Engineer: How does an antibody grip a site where lysines and an arginine sit beside small residues and exposed hydrophobic side chains? The target is 2,3,4,5-tetrahydropyridine-2,6-dicarboxylate N-acetyltransferase.

Target sequence: MAIYRLGDRTPELTPDCFIAEEATVIGRVAIGAEASVWPGAVLRGDIELIDIGPRSSVQDGTVMHTDPGCPLTVGEGVTIGHQATLHGCTIEDGALIGMQAIVLNRAVIGRNSLVGAGALITEGKTFPENSLILGAPAKRVRELTEDEIENLAKTAERYVCRARDYRENLVRIG

Starting antibody Fv: VH: EVQLVESGGGLVQPGGSLRLSCAASGFSISSYTMDWVRQAPGKGLEWVADVSLQMNLTIYNQRFKGRFTLSVDRSKNTLYLQMNSLRAEDTAVYYCARELEFMRAFEYWGQGTLVTVSS VL: DIQMTQSPSSLSASVGDRVTITCKASQDVDNDLAWYQQKPGKAPKLLIYSASTLQTGVPSRFSGSGSGTDFTLTISSLQPEDFATYYCQQDYEYPFTFGQGTKVEIK

Predicted complex (target, then binder):
């Protein structure tokens, strides 16, 4: 278990969250109820707060860091796909960040938005709610449909259930 | 030296089809987002579509509702615009353009090719 | 679609004058705003991108400012070669859209 205090900066972990043994969590990191952090993820809270809202998943190999004045906030029911890079940004409730996407300082991803795999969200860019966001550099392509937003919620719920299964049934045997 | 050369324009009847070509040199078309932009005679500019091979992403202006299709021939380093069901209002000079490497503004433009849709 | 509205539609000015062209977006486009110059019979030429960043090779008398919905292109001292039509363009959201153009005529 690689959960570290750095001086006065101590992770604040809700009892029913799941943190994989191979994840690294350092310093000012808050993790909400039923949230999860998956193998190989690195949350380095040595500068500003990294705040992971309830029922959100930070999936395998994702790296999170911050700069002065740029805290990292993830809302409720958010999915952060594999190997994403998030730096000092805001991800609002219900959004999904596709695998290998990059989201830079002061960017804001509006609620129930979908960032496509491999997208690059440059510093300070703000996208409104219900956005489909694609490309490098990323642009808003269109508004998501109601069915697409429902699928984002289903994905988040799937990970809440999977995290519960892991918390209850995962046993190290090597 | 970066160059973009459009060809394939001409006179076509309403309802007809035409394929425009944009031959690129000085860079690999697979490394940049490429666009088509048009300008009706005496009018302003209108964005048509773009493609990024790196992102496997093609986006069209909805006004053209499936009448226009982008494609790329990587071996010829050439971008195409297939235009079907042409209308008089499609009469314009058609430019291809290359976006900036890290921004979405149009850094390089070809000279344009004129498409005239008339009986 | 985001509508881009330029003002004025045309202007006449003397060599050496300071010229200002404005562009208004119907929605917030952050700083995703470019300016182009187009001379008759030629393709547009990029002048400014990201609202205020001067493209390589563009004379320093050109400058851009603004963010959100209100943007300005300034030519600090108009030269004979600046006779052209100028367009703004947003690249915040698809479809990318252009202003209707501002024609600059030398007196």

Analyst: It has to accommodate both charge and nonpolar surface. The site includes target K125 and P137 in loops, and L134, K139, R140 and V141 in strands. Numbering runs sequentially along each chain, not by an antibody scheme. All structures and binding effects here are computed, not measured.

Engineer: The first step is light Y92D, in CDR-L3. The tyrosine hydrogen-bonds to the backbone of target T126. What happens?

Analyst: The design ranks higher and becomes the baseline. D92 forms a salt bridge with target K125, and heavy M55 gains contact with target A136. Pairing with the lysine is probably worth more than the old hydrogen bond.

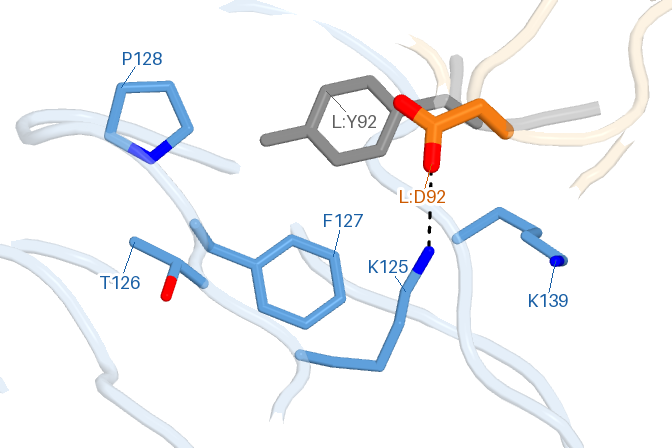
Light Y92D near target K125, T126 and K139, with the old side chain gray, the new one orange and target residues blue. Here and below, any dashes link polar atoms that lie close in one sampled model; some don't hold up in repeat predictions, and the text doesn't count them.

Engineer: Next door is light D91Y. The aspartate has a backbone hydrogen bond with target K139.

Analyst: Predicted affinity is far lower, and no reliable pose emerges. A tyrosine may crowd the lysine, and it removes a nearby negative charge.

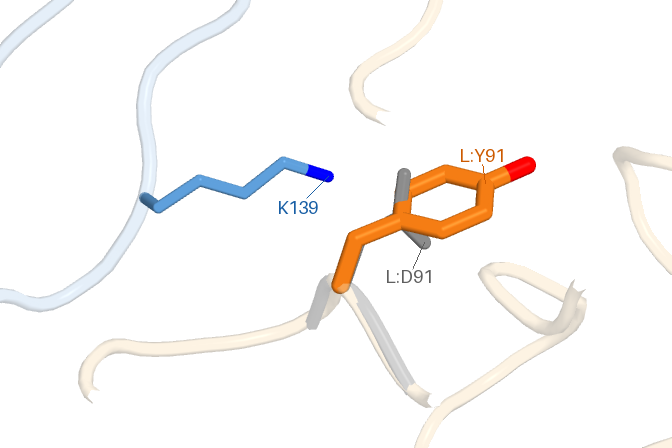
Light D91Y laid onto the baseline pose, beside target K139.

Engineer: What about heavy L57D, in CDR-H2, where the leucine rests against target L134?

Analyst: That ranks much lower, with the binding geometry uncertain. A carboxylate is costly to strip of water and likely makes a poor partner for a leucine.

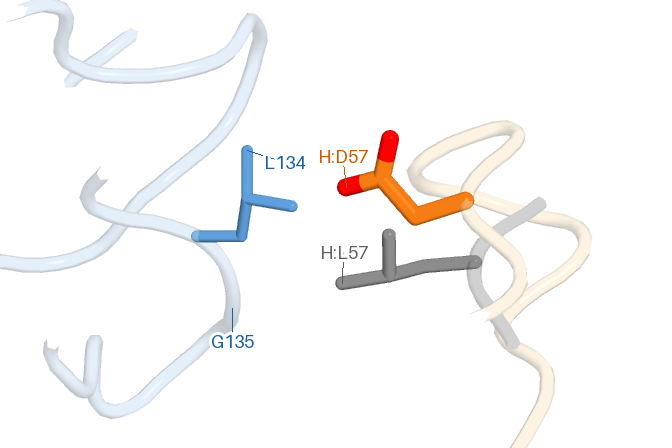
Heavy L57D with target L134 and G135.

Engineer: Now light D91Q with light E93Y. D91 has that bond to target K139, and E93 lies against target R140.

Analyst: Together they give much lower predicted affinity and no dependable placement. Removing two acids beside basic residues is a plausible cause, though neither change can be blamed alone.

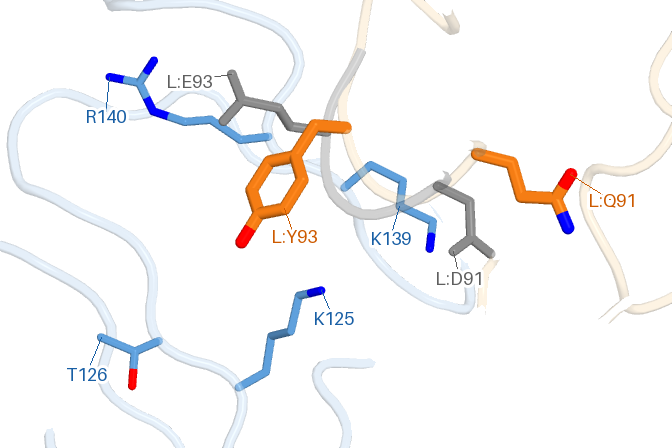
Light D91Q and E93Y with target K125, T126, K139 and R140.

Engineer: Heavy R104, in CDR-H3, hydrogen-bonds to the backbone of target P137 and leans on P137 and K139. How does R104E fare?

Analyst: It ranks far lower, and the complex cannot be modelled with confidence. An acid near K139 might look attractive, but glutamate cannot donate a hydrogen bond to a backbone carbonyl and may cover the proline poorly.

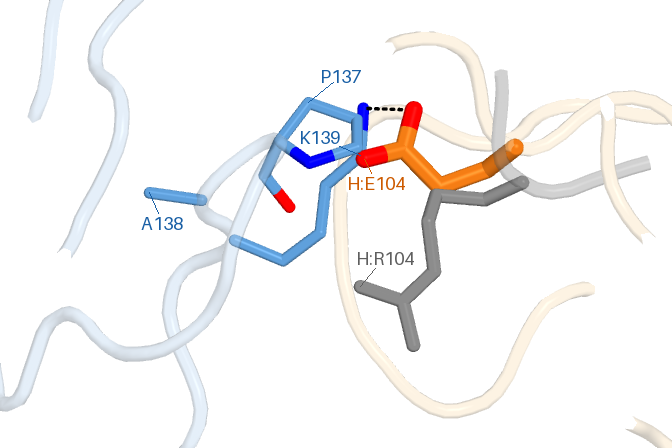
Heavy R104E with target P137, A138 and K139.

Engineer: Back on the light chain, D92L replaces the aspartate paired with target K125.

Analyst: Predicted affinity is sharply lower, with no settled pose. Leucine offers neither aspartate's salt bridge nor tyrosine's hydrogen bond, so this position seems to need a polar partner for the target.

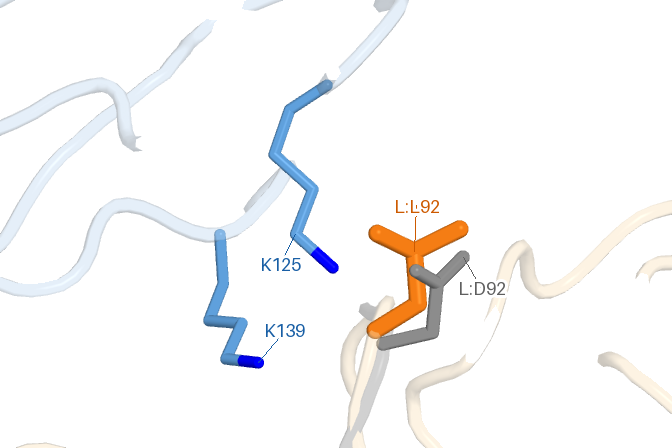
Light D92L with target K125 and K139.

Engineer: And heavy R104L, replacing the arginine that meets target P137 and K139?

Analyst: The variant ranks far below the baseline. L104 only grazes K139 and loses P137, while heavy M55 leaves target G118 and A136. Light D30 gains contact with target K125, and light D91 a salt bridge with K139, but these evidently do not compensate. A branched nonpolar side chain appears unable to hold the proline loop.

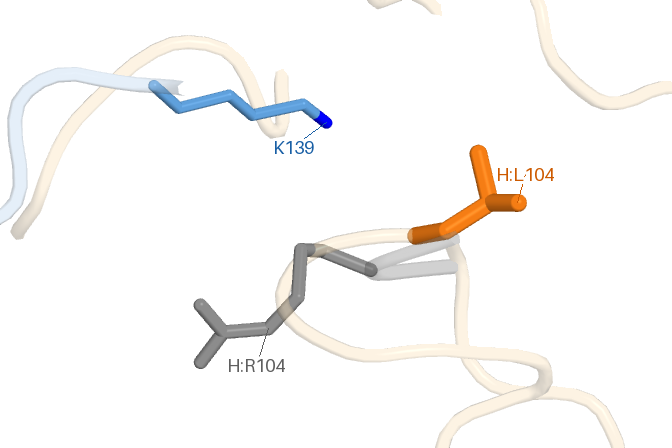
Heavy R104L near target K139, with the old binder laid onto the new pose.

Engineer: Take heavy E99Q with heavy R104Q. E99 has no steady target contact, and R104 sits against target P137 and K139.

Analyst: Here predicted affinity is much lower, and the docking is unresolved. Glutamine can donate a hydrogen bond, so that ability alone may not suffice at 104. However, E99Q could also disturb the loop.

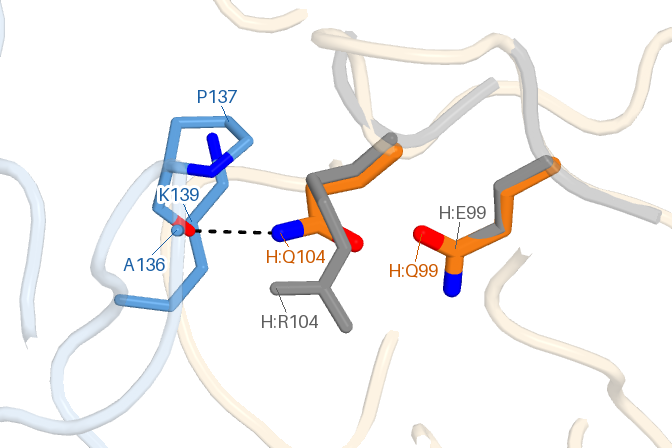
Heavy E99Q and R104Q with target A136, P137 and K139.

Engineer: Heavy F102 just brushes target P137. What does F102I do?

Analyst: It ranks far lower, without a trustworthy pose. So faint a contact does not explain that; perhaps the ring supports the shape of CDR-H3.

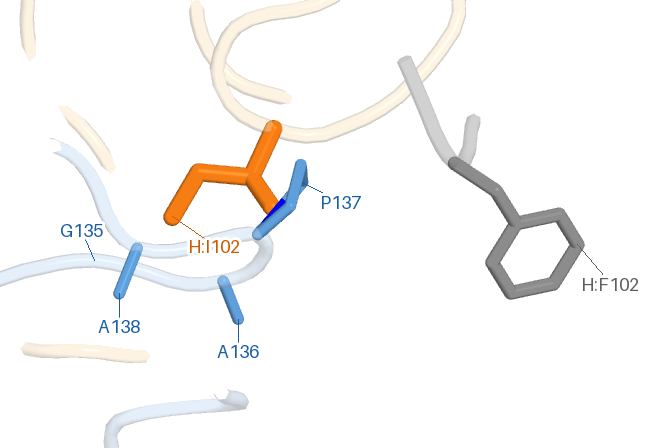
Heavy F102I laid onto the baseline pose, near target G135, A136, P137 and A138.

Engineer: Its neighbor, heavy M103, makes no lasting contact with the target. What about M103S?

Analyst: Predicted affinity is higher, and this becomes the baseline, keeping light D92. The serine makes no lasting contact either, so contacts do not account for the gain. A small polar residue may simply suit the loop.

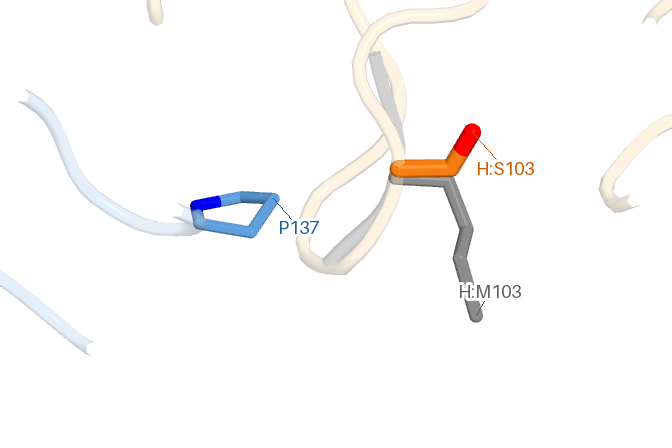
Heavy M103S with target P137.

Engineer: Light F96D, in CDR-L3, replaces a ring that lies against target K139.

Analyst: That ranks lower. D96 does form a salt bridge with K139, but the lysine loses its salt bridge with light D32 and its backbone hydrogen bond with light D91. It also ends up close to the like charge of heavy R104. The new pairing seems to disrupt a better arrangement.

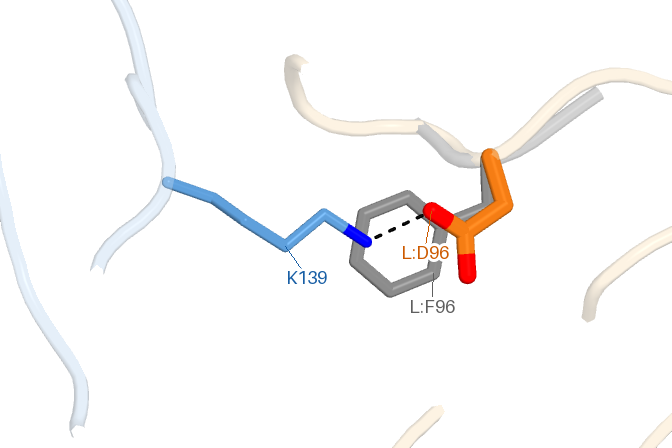
Light F96D with target K139.

Engineer: Suppose heavy L57I comes with heavy S103R. L57 touches target L134, while S103 has no steady partner on the target.

Analyst: The pair ranks much lower, and its placement is uncertain. Isoleucine's branching may fit L134 poorly, or a large cation may upset CDR-H3; this step cannot separate the two.

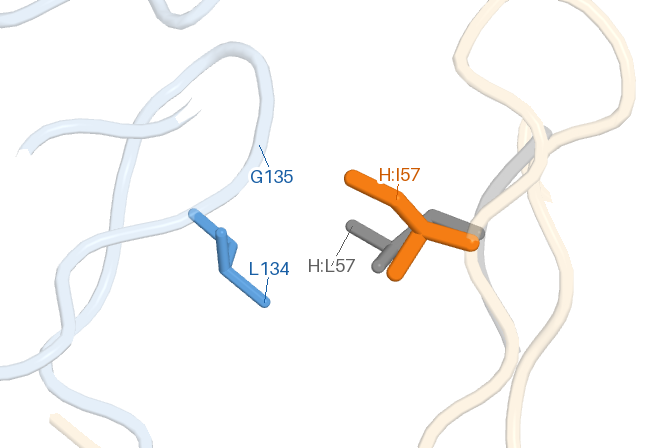
Heavy L57I with target L134 and G135.

Engineer: Consider heavy Q54K with heavy R104H. Q54, in CDR-H2, has no stable target contact. In the present baseline, R104 rests on target P137 and K139 without the earlier hydrogen bond.

Analyst: This design ranks higher, and both changes carry into the baseline. H104 touches both residues and hydrogen-bonds to the P137 backbone, while K54 makes no stable contact. Histidine offers a flat face and a donor, as arginine does, with less positive charge beside K139. That may help, but the credit belongs to the pair.

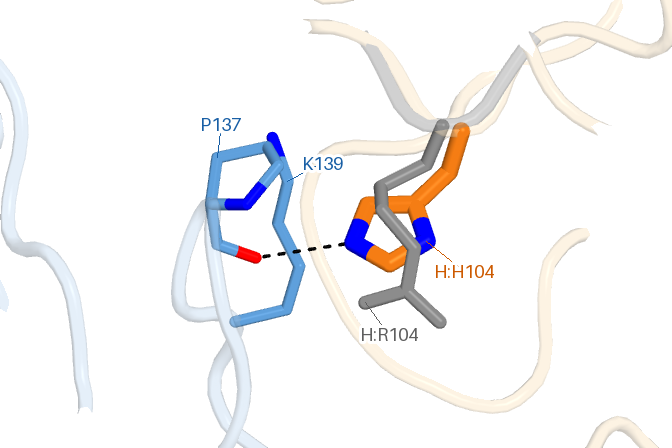
Heavy R104H with target P137 and K139.

Engineer: How about heavy E101W with light E93D? E101 only skims target A136, and E93 rests against target R140.

Analyst: Predicted affinity is far lower, with no convincing pose. Tryptophan may be too bulky for the loop, or aspartate too short to lie along R140. Either or both could be responsible.

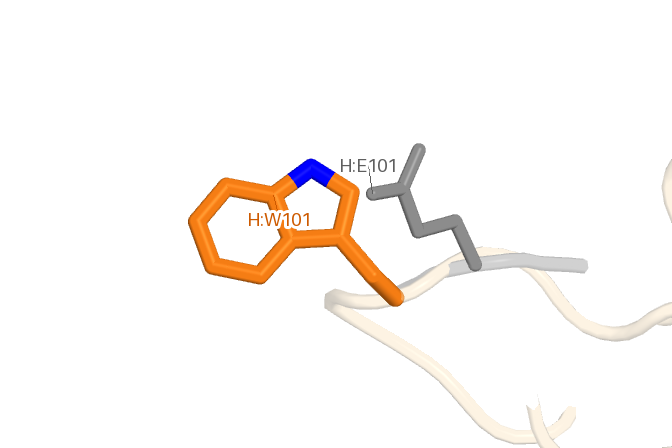
Heavy E101W, with no target residue close enough to be drawn.

Engineer: Which design comes out best overall?

Analyst: The one carrying light Y92D and heavy Q54K, M103S and R104H. It ranks far higher than the start, and its predicted interface is confident.

Final sequence: VH: EVQLVESGGGLVQPGGSLRLSCAASGFSISSYTMDWVRQAPGKGLEWVADVSLKMNLTIYNQRFKGRFTLSVDRSKNTLYLQMNSLRAEDTAVYYCARELEFSHAFEYWGQGTLVTVSS VL: DIQMTQSPSSLSASVGDRVTITCKASQDVDNDLAWYQQKPGKAPKLLIYSASTLQTGVPSRFSGSGSGTDFTLTISSLQPEDFATYYCQQDDEYPFTFGQGTKVEIK

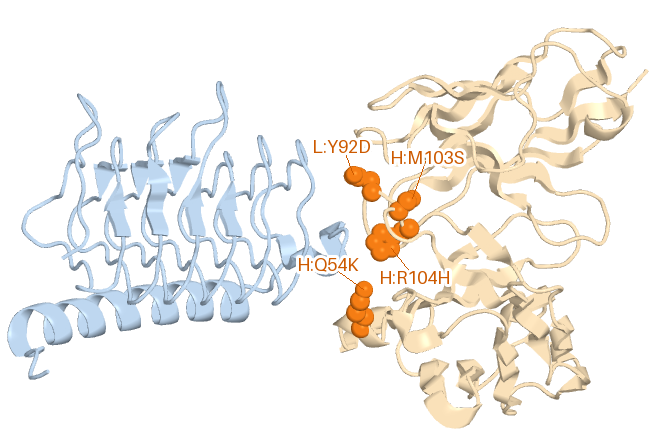
The whole final complex, with the target pale blue, the binder pale orange and side chains that differ from the start as orange spheres.

Engineer: So what does this target want from a binder?

Analyst: On the light chain, the predictions favor acids around the target's basic residues: D32 pairing with K125 and K139, D92 with K125, D91 beside K139 and E93 along R140. Aromatics complete that face. Light F96 lies against K139, and light Y94 touches K139 and V141 while its backbone bonds to that of R140.

On the heavy chain, they favor nonpolar contacts: M55 on target G135 and A136, L57 on L134 and I59 on V141, though M55 and I59 are never varied. Heavy 104 appears to suit a flat hydrogen-bond donor against target P137, supported by phenylalanine at heavy 102 and serine at heavy 103.

They argue against removing the acids at light 91 and 92, placing an acid opposite target L134, or putting glutamate or leucine at heavy 104. They also disfavor trading light F96 for an acid, since a new salt bridge can cost more than it adds when the lysine already has partners.